Researcher: The surface to be covered lies on the yeast mitochondrial thiosulfate sulfurtransferase RDL2, where several helices and neighbouring loops present a mix of nonpolar, polar and charged side chains.

The target sequence is MFKHSTGILSRTVSARSPTLVLRTFTTKAPKIYTFDQVRNLVEHPNDKKLLVDVREPKEVKDYKMPTTINIPVNSAPGALGLPEKEFHKVFQFAKPPHDKELIFLCAKGVRAKTAEELARSYGYENTGIYPGSITEWLAKGGADVKPKK

The starting design, a 94-residue minibinder, is GVNVDEWSEEELRKLMELIPPIVDKYKGYVFEDEFERNAFNRMKYLNGDYPMLLEETGGDEAKALAIIRRRMRIVFRQDPRMGEFFERLYRRAQ

Co-folded model of the target and the binder:
Amino acid sequence: MFKHSTGILSRTVSARSPTLVLRTFTTKAPKIYTFDQVRNLVEHPNDKKLLVDVREPKEVKDYKMPTTINIPVNSAPGALGLPEKEFHKVFQFAKPPHDKELIFLCAKGVRAKTAEELARSYGYENTGIYPGSITEWLAKGGADVKPKK
Amino acid sequence: GVNVDEWSEEELRKLMELIPPIVDKYKGYVFEDEFERNAFNRMKYLNGDYPMLLEETGGDEAKALAIIRRRMRIVFRQDPRMGEFFERLYRRAQ
């Protein structure tokens, strides 16, 4: 039965890290952000944290929260899995580094939860969600909030 | 609705084999229906994910498919029509 003898047992002690794959199964919970915490981040930008608006571009056109990047979860659900060069080609900005905290928001918080779970599956283990999202932001006067530096 | 955990590994592997020719066939097509557009975008990302996961797992198909299953579970939970879409796709190819 020589057809079943494959050399798959090669001892490739590869530099590939199975740890990265295993880390995508962690159960770490995202940090939940309030309006005031997000307002503080917009007013005082923090290079360790990144606000990610996962709404579609048409929605962002009506109002863009300052300091956000836009990674639409419905049209680009696997964006954070793209190689850096492909991500940059598609989005025209740099793919977020894995050591940055990504804080997801959308219109009402529902898409943000999906985006956060997908991000963790792509190896982004430091995540947050702003559940109130754009709806709460605008209702509480967020449209007037700007970086203060 | 459709529970992706009830799919066998073989069924999931066959689904992954069906996706590349569909993505190629509809390359550049403009879907006017929002659900169809979203479903096609998910197929496009799965088309890229599976080969990359095979490489990252050292050719371990079972591990790669387990990660695919987790990602599909997330999406199906958000929109149950998505699970029905992928099931119909698989059944039509039989």

How firm is the evidence?

Modeller: Every structure and outcome here is a computer prediction, with no binding measurement behind it. Each design is compared with the parent sequence, meaning the best so far. That is initially the starting design, which the model cannot place reliably on the target.

Researcher: What does Y45K do in the binder's second helix?

Modeller: The predicted effect is negative. An aromatic ring gives way to a flexible, positively charged chain, but neither version docks convincingly, so no particular contact can be blamed.

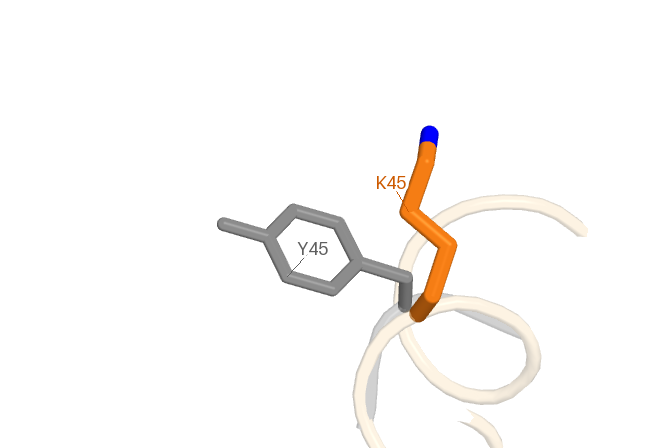
Y45K, with the old binder laid onto the new pose and no target residue near enough to draw; close-ups show old side chains in gray, new ones in orange and target residues in blue. Only one of the repeated predictions is pictured each time, with dashes for its possible hydrogen bonds; the description keeps to bonds found in a majority of the models.

Researcher: And D49S, one turn along?

Modeller: Predicted affinity is lower. Serine is shorter than aspartate and uncharged. The binder's placement is uncertain with either, leaving the reason open.

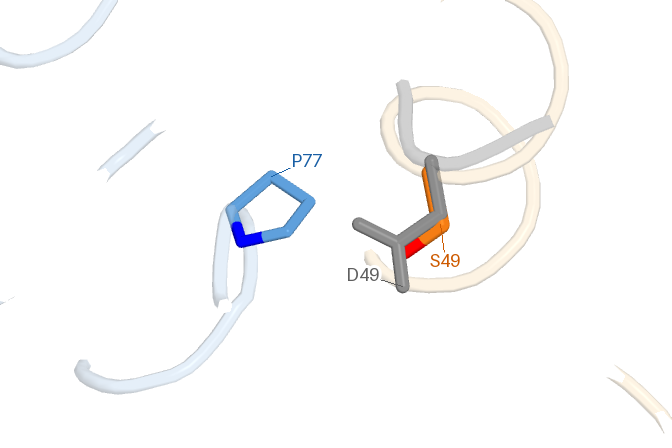
D49S with target P77, the old binder laid onto the new pose.

Researcher: What about R71M in the third helix?

Modeller: It is predicted to weaken binding. Methionine keeps a long side chain but gives up arginine's charge and hydrogen-bond donors, and no dependable interface emerges.

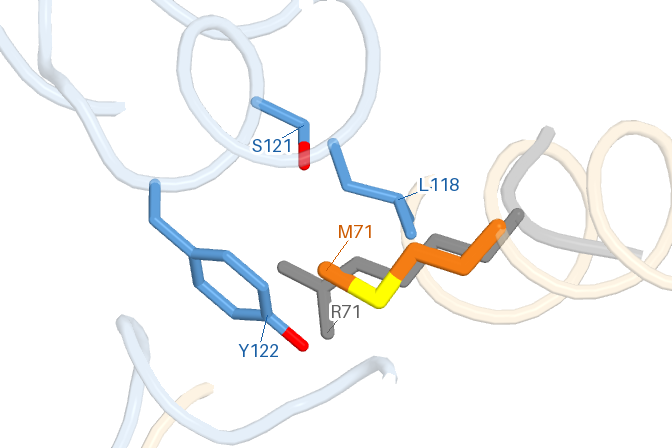
R71M with target L118, S121 and Y122.

Researcher: How does R70L fare next door?

Modeller: That design is inferior by the score. Leucine suits a helix and offers a nonpolar surface, yet the binder remains without a settled position, so contacts cannot explain the drop.

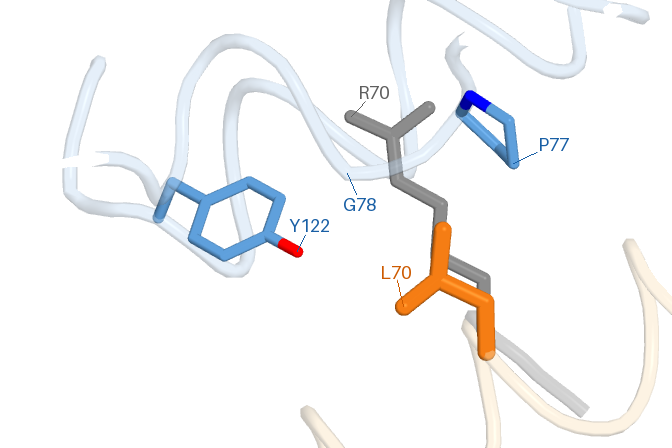
R70L with target P77, G78 and Y122, the old binder laid onto the new pose.

Researcher: What happens with R71F?

Modeller: It is expected to hurt. A rigid aromatic ring replaces the flexible arginine, and the docking is as doubtful as before.

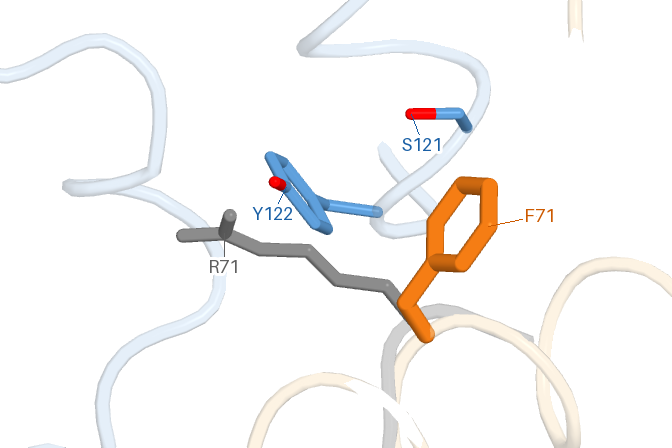
R71F with target S121 and Y122, the old binder laid onto the new pose.

Researcher: And reversing the charge with R71E?

Modeller: The predicted effect is negative, again with no trustworthy placement. Methionine, phenylalanine and glutamate all fall short of arginine, which suggests its long, positive side chain has some value here. The starting design remains the parent sequence.

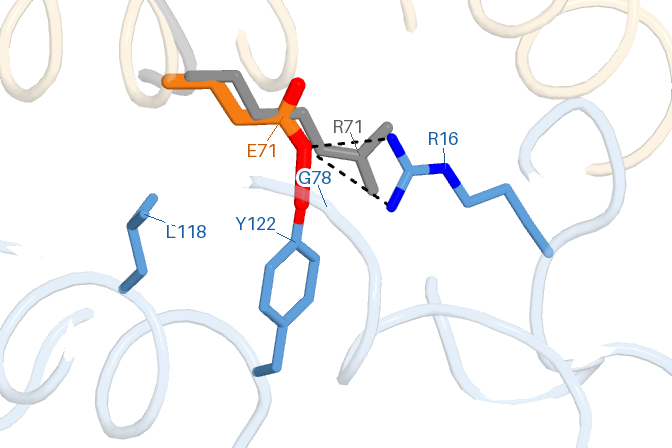
R71E with target R16, G78, L118 and Y122, the old binder laid onto the new pose.

Researcher: What does G1N do at the binder's N-terminus?

Modeller: Predicted affinity is much higher. The new asparagine sits in a loop and makes no consistent contact with the target, so its contacts do not explain the gain. G1N enters the parent sequence.

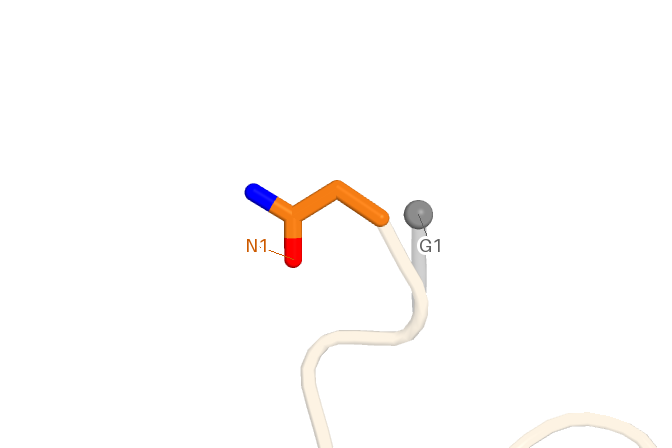
G1N, with no target residue near enough to draw.

Researcher: How about N38Q in the second helix?

Modeller: It is predicted to weaken binding greatly. The binder's N38 rests against target N74, whereas glutamine only grazes that loop residue and the binder shifts. Both carry an amide, so the extra methylene probably makes the side chain too long for this spot.

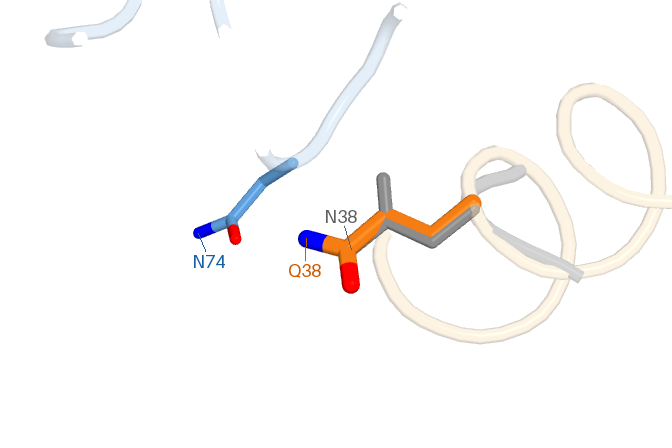
N38Q with target N74, the old binder laid onto the new pose.

Researcher: What comes of I67N in the third helix?

Modeller: By the score, it is far inferior. The binder's I67 lies against the ring of target F25. Asparagine loses that contact and merely brushes target L22 and S121, with the binder docked differently. A small polar amide seems a poor substitute in this hydrophobic pairing.

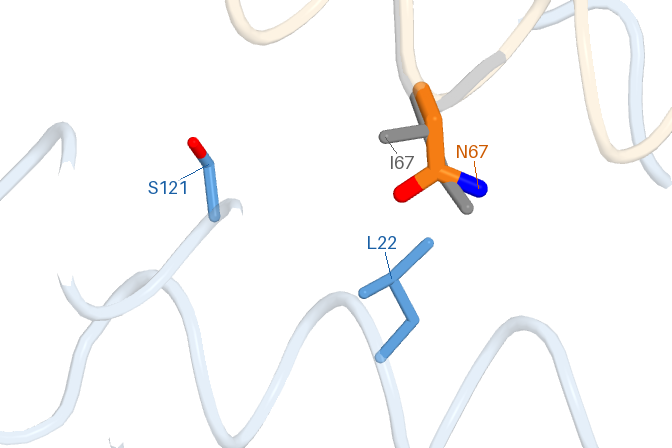
I67N with target L22 and S121, the old binder laid onto the new pose.

Researcher: And G48R in the second helix?

Modeller: This one is expected to help. Glycine makes no lasting contact, while arginine reaches target L82 as the binder adjusts its position. The nonpolar stem of arginine plausibly covers the leucine, and replacing glycine may also steady the helix. The parent sequence now carries G1N/G48R.

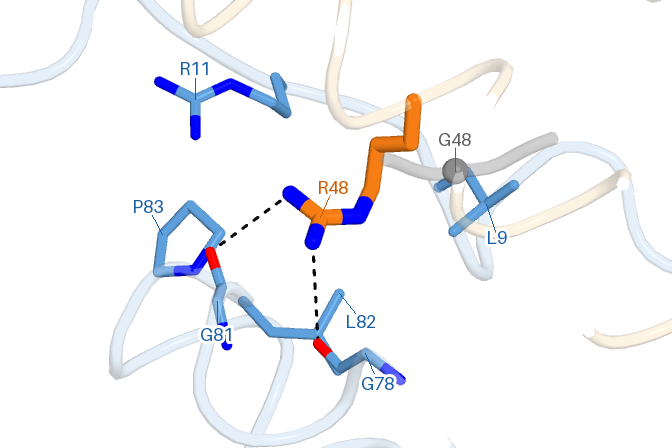
G48R with target L9, R11, G78, G81, L82 and P83.

Researcher: What about R42F in the same helix?

Modeller: The predicted effect is strongly positive. Arginine only skims target P77, but phenylalanine sits against it, and aromatic rings generally pair well with proline. The binder also moves, bringing its T57 onto target V21 and its Q78 onto target R111, so the benefit may extend beyond the local contact. The parent sequence becomes G1N/R42F/G48R.

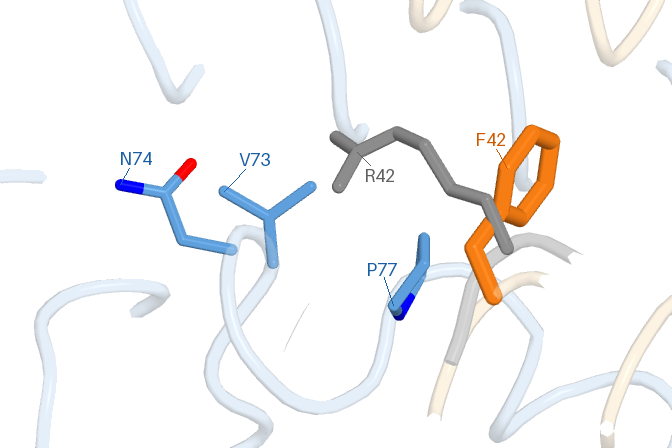
R42F with target V73, N74 and P77.

Researcher: How does V75W do in the third helix?

Modeller: Predicted affinity is lower. The binder's valine touches target L118, and tryptophan keeps that contact while reaching target V73, N74 and P77. However, the binder is displaced: its N38 leaves target S75 and its Q78 leaves target R111. The bulky ring apparently costs more elsewhere than it gains locally.

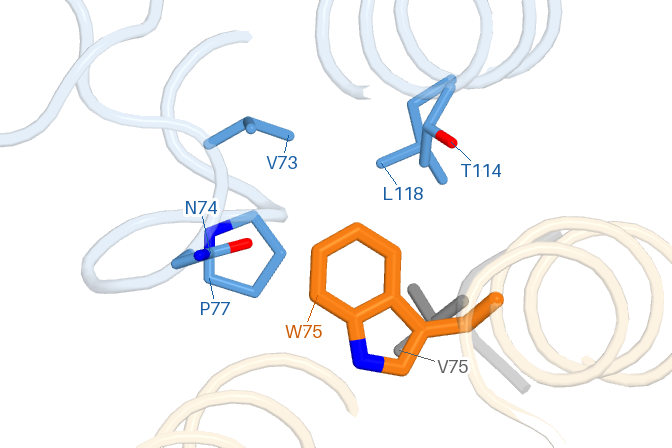
V75W with target V73, N74, P77, T114 and L118.

Researcher: What is the result for D49V?

Modeller: It is expected to hurt badly. The binder's D49 lies against target Y122 and hydrogen-bonds to it. Valine has no side-chain acceptor and makes only glancing contact with target G81. New contacts from binder R48 to target E86 and binder M52 to target P83 do not compensate. The aspartate's bond is probably important, consistent with the shorter serine also faring worse, though in an uncertain complex.

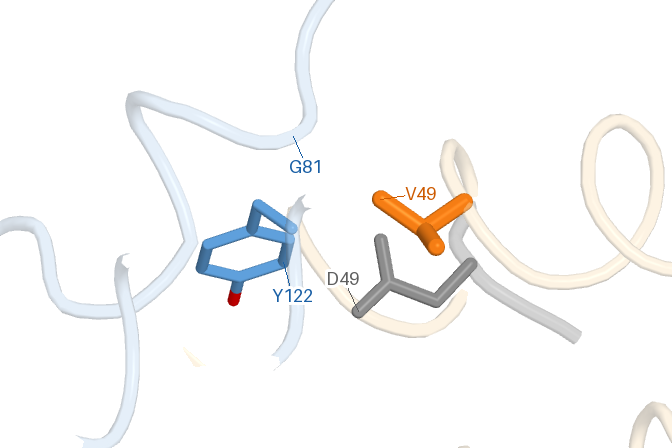
D49V with target G81 and Y122.

Researcher: And R70A?

Modeller: The predicted effect is about neutral, so the parent sequence stays. The binder's R70 hydrogen-bonds to the backbone of target T24 and leans on target S121, but also sits near the positive target R120. Alanine gives all this up and just brushes target L22, while the binder shifts and its T57 leaves target V21. Relief of charge repulsion may offset those losses, although removing the charge with leucine did not help the starting design.

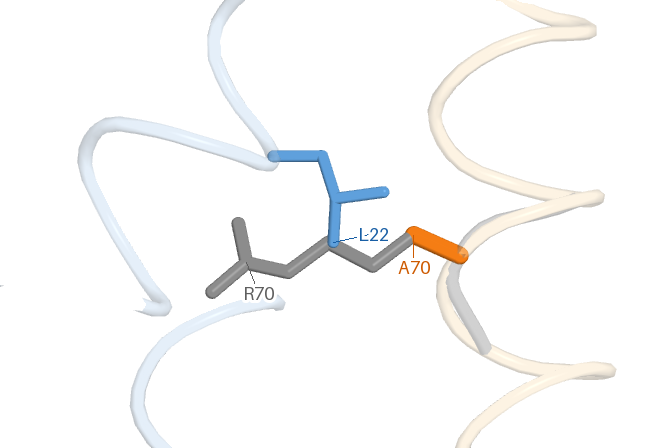
R70A with target L22, the old binder laid onto the new pose.

Researcher: What does F42L do?

Modeller: Predicted affinity is essentially unchanged. Leucine rests on target P77 as phenylalanine does, which suggests that a sizeable nonpolar side chain is enough and aromaticity is optional. The parent sequence keeps F42.

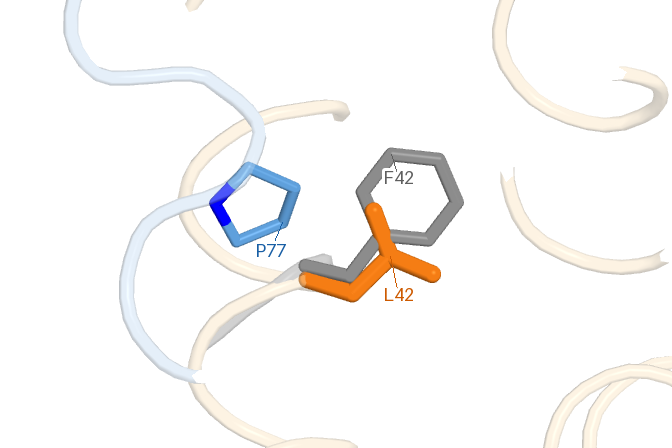
F42L with target P77.

Researcher: How about R48H?

Modeller: The two designs are about level by the score. In the current parent sequence, R48 covers target L82 and forms a salt bridge with target E86. Histidine keeps only the leucine contact, so covering L82 appears to matter more than pairing charges. R48 stays.

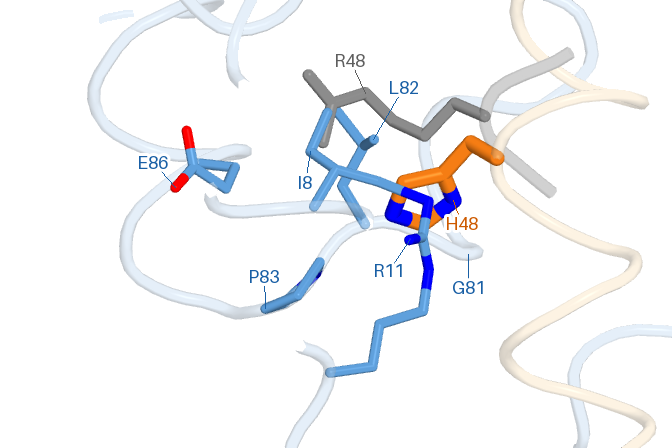
R48H with target I8, R11, G81, L82, P83 and E86.

Researcher: And Y45E?

Modeller: It is predicted to weaken binding sharply. The binder's Y45 spreads across target A76, P77, G78, A79 and L82, and with glutamate the model can no longer place the binder reliably. This largely nonpolar patch seems to suit a broad ring and offers no side-chain partner for a charge, which also fits the earlier result with lysine.

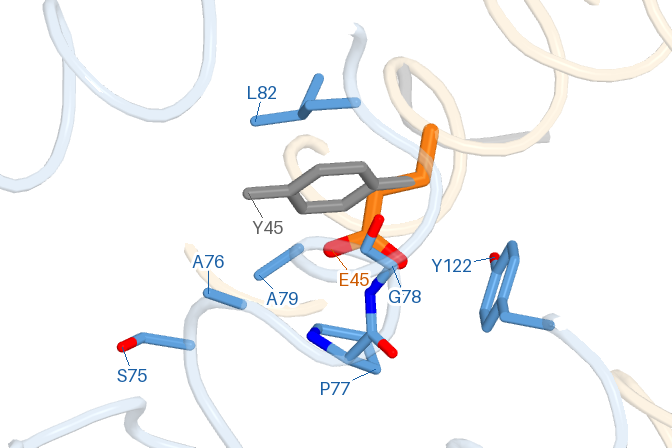
Y45E with target S75, A76, P77, G78, A79, L82 and Y122, the variant laid onto the earlier design's pose.

Researcher: Which design comes out best overall?

Modeller: The one carrying G1N/R42F/G48R. It is far superior to the start by the score, and its interface is predicted with confidence.

Its sequence is NVNVDEWSEEELRKLMELIPPIVDKYKGYVFEDEFERNAFNFMKYLNRDYPMLLEETGGDEAKALAIIRRRMRIVFRQDPRMGEFFERLYRRAQ

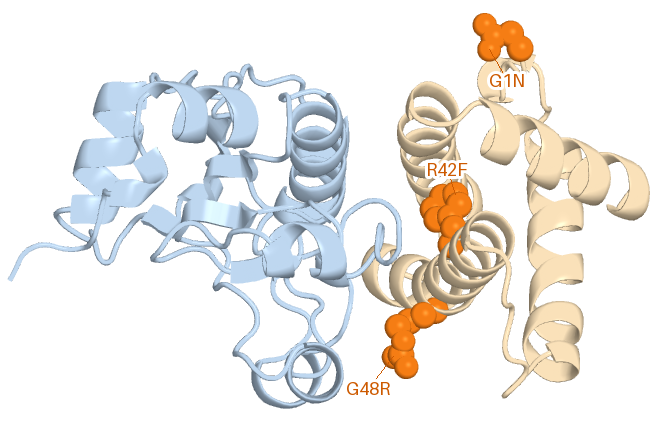
The final complex, with the target in pale blue, the binder in pale orange and side chains that differ from the start as orange spheres.

Researcher: What does this target want from a binder?

Modeller: The predictions favor two helices sharing the interface. The binder's second helix follows the target's loop region, with tyrosine at 45 over the stretch from A76 to L82, phenylalanine or leucine at 42 against P77, and arginine or histidine at 48 over L82. Polar contacts flank these: aspartate at 49 bonds to target Y122, and a short asparagine at 38 meets target S75, whose backbone bonds to binder N41.

On the third helix, they favor a hydrophobic residue at 67 against target F25 and a compact one at 75 against target L118. Arginine at 71 lies along target L118, S121 and Y122 and hydrogen-bonds to S121, whereas position 70 tolerates alanine. Binder I74 also covers target L118, R77 forms a salt bridge with target E117, and Q78 bonds to target N74 and T114, though no mutation probes those positions. Asparagine at binder position 1 is favored for reasons the contacts leave unclear.

The predictions argue against a charge at 45, a small polar residue at 67, losing the aspartate at 49 or the arginine at 71, and extra bulk at 38 or 75, where a larger side chain appears to disturb the fit.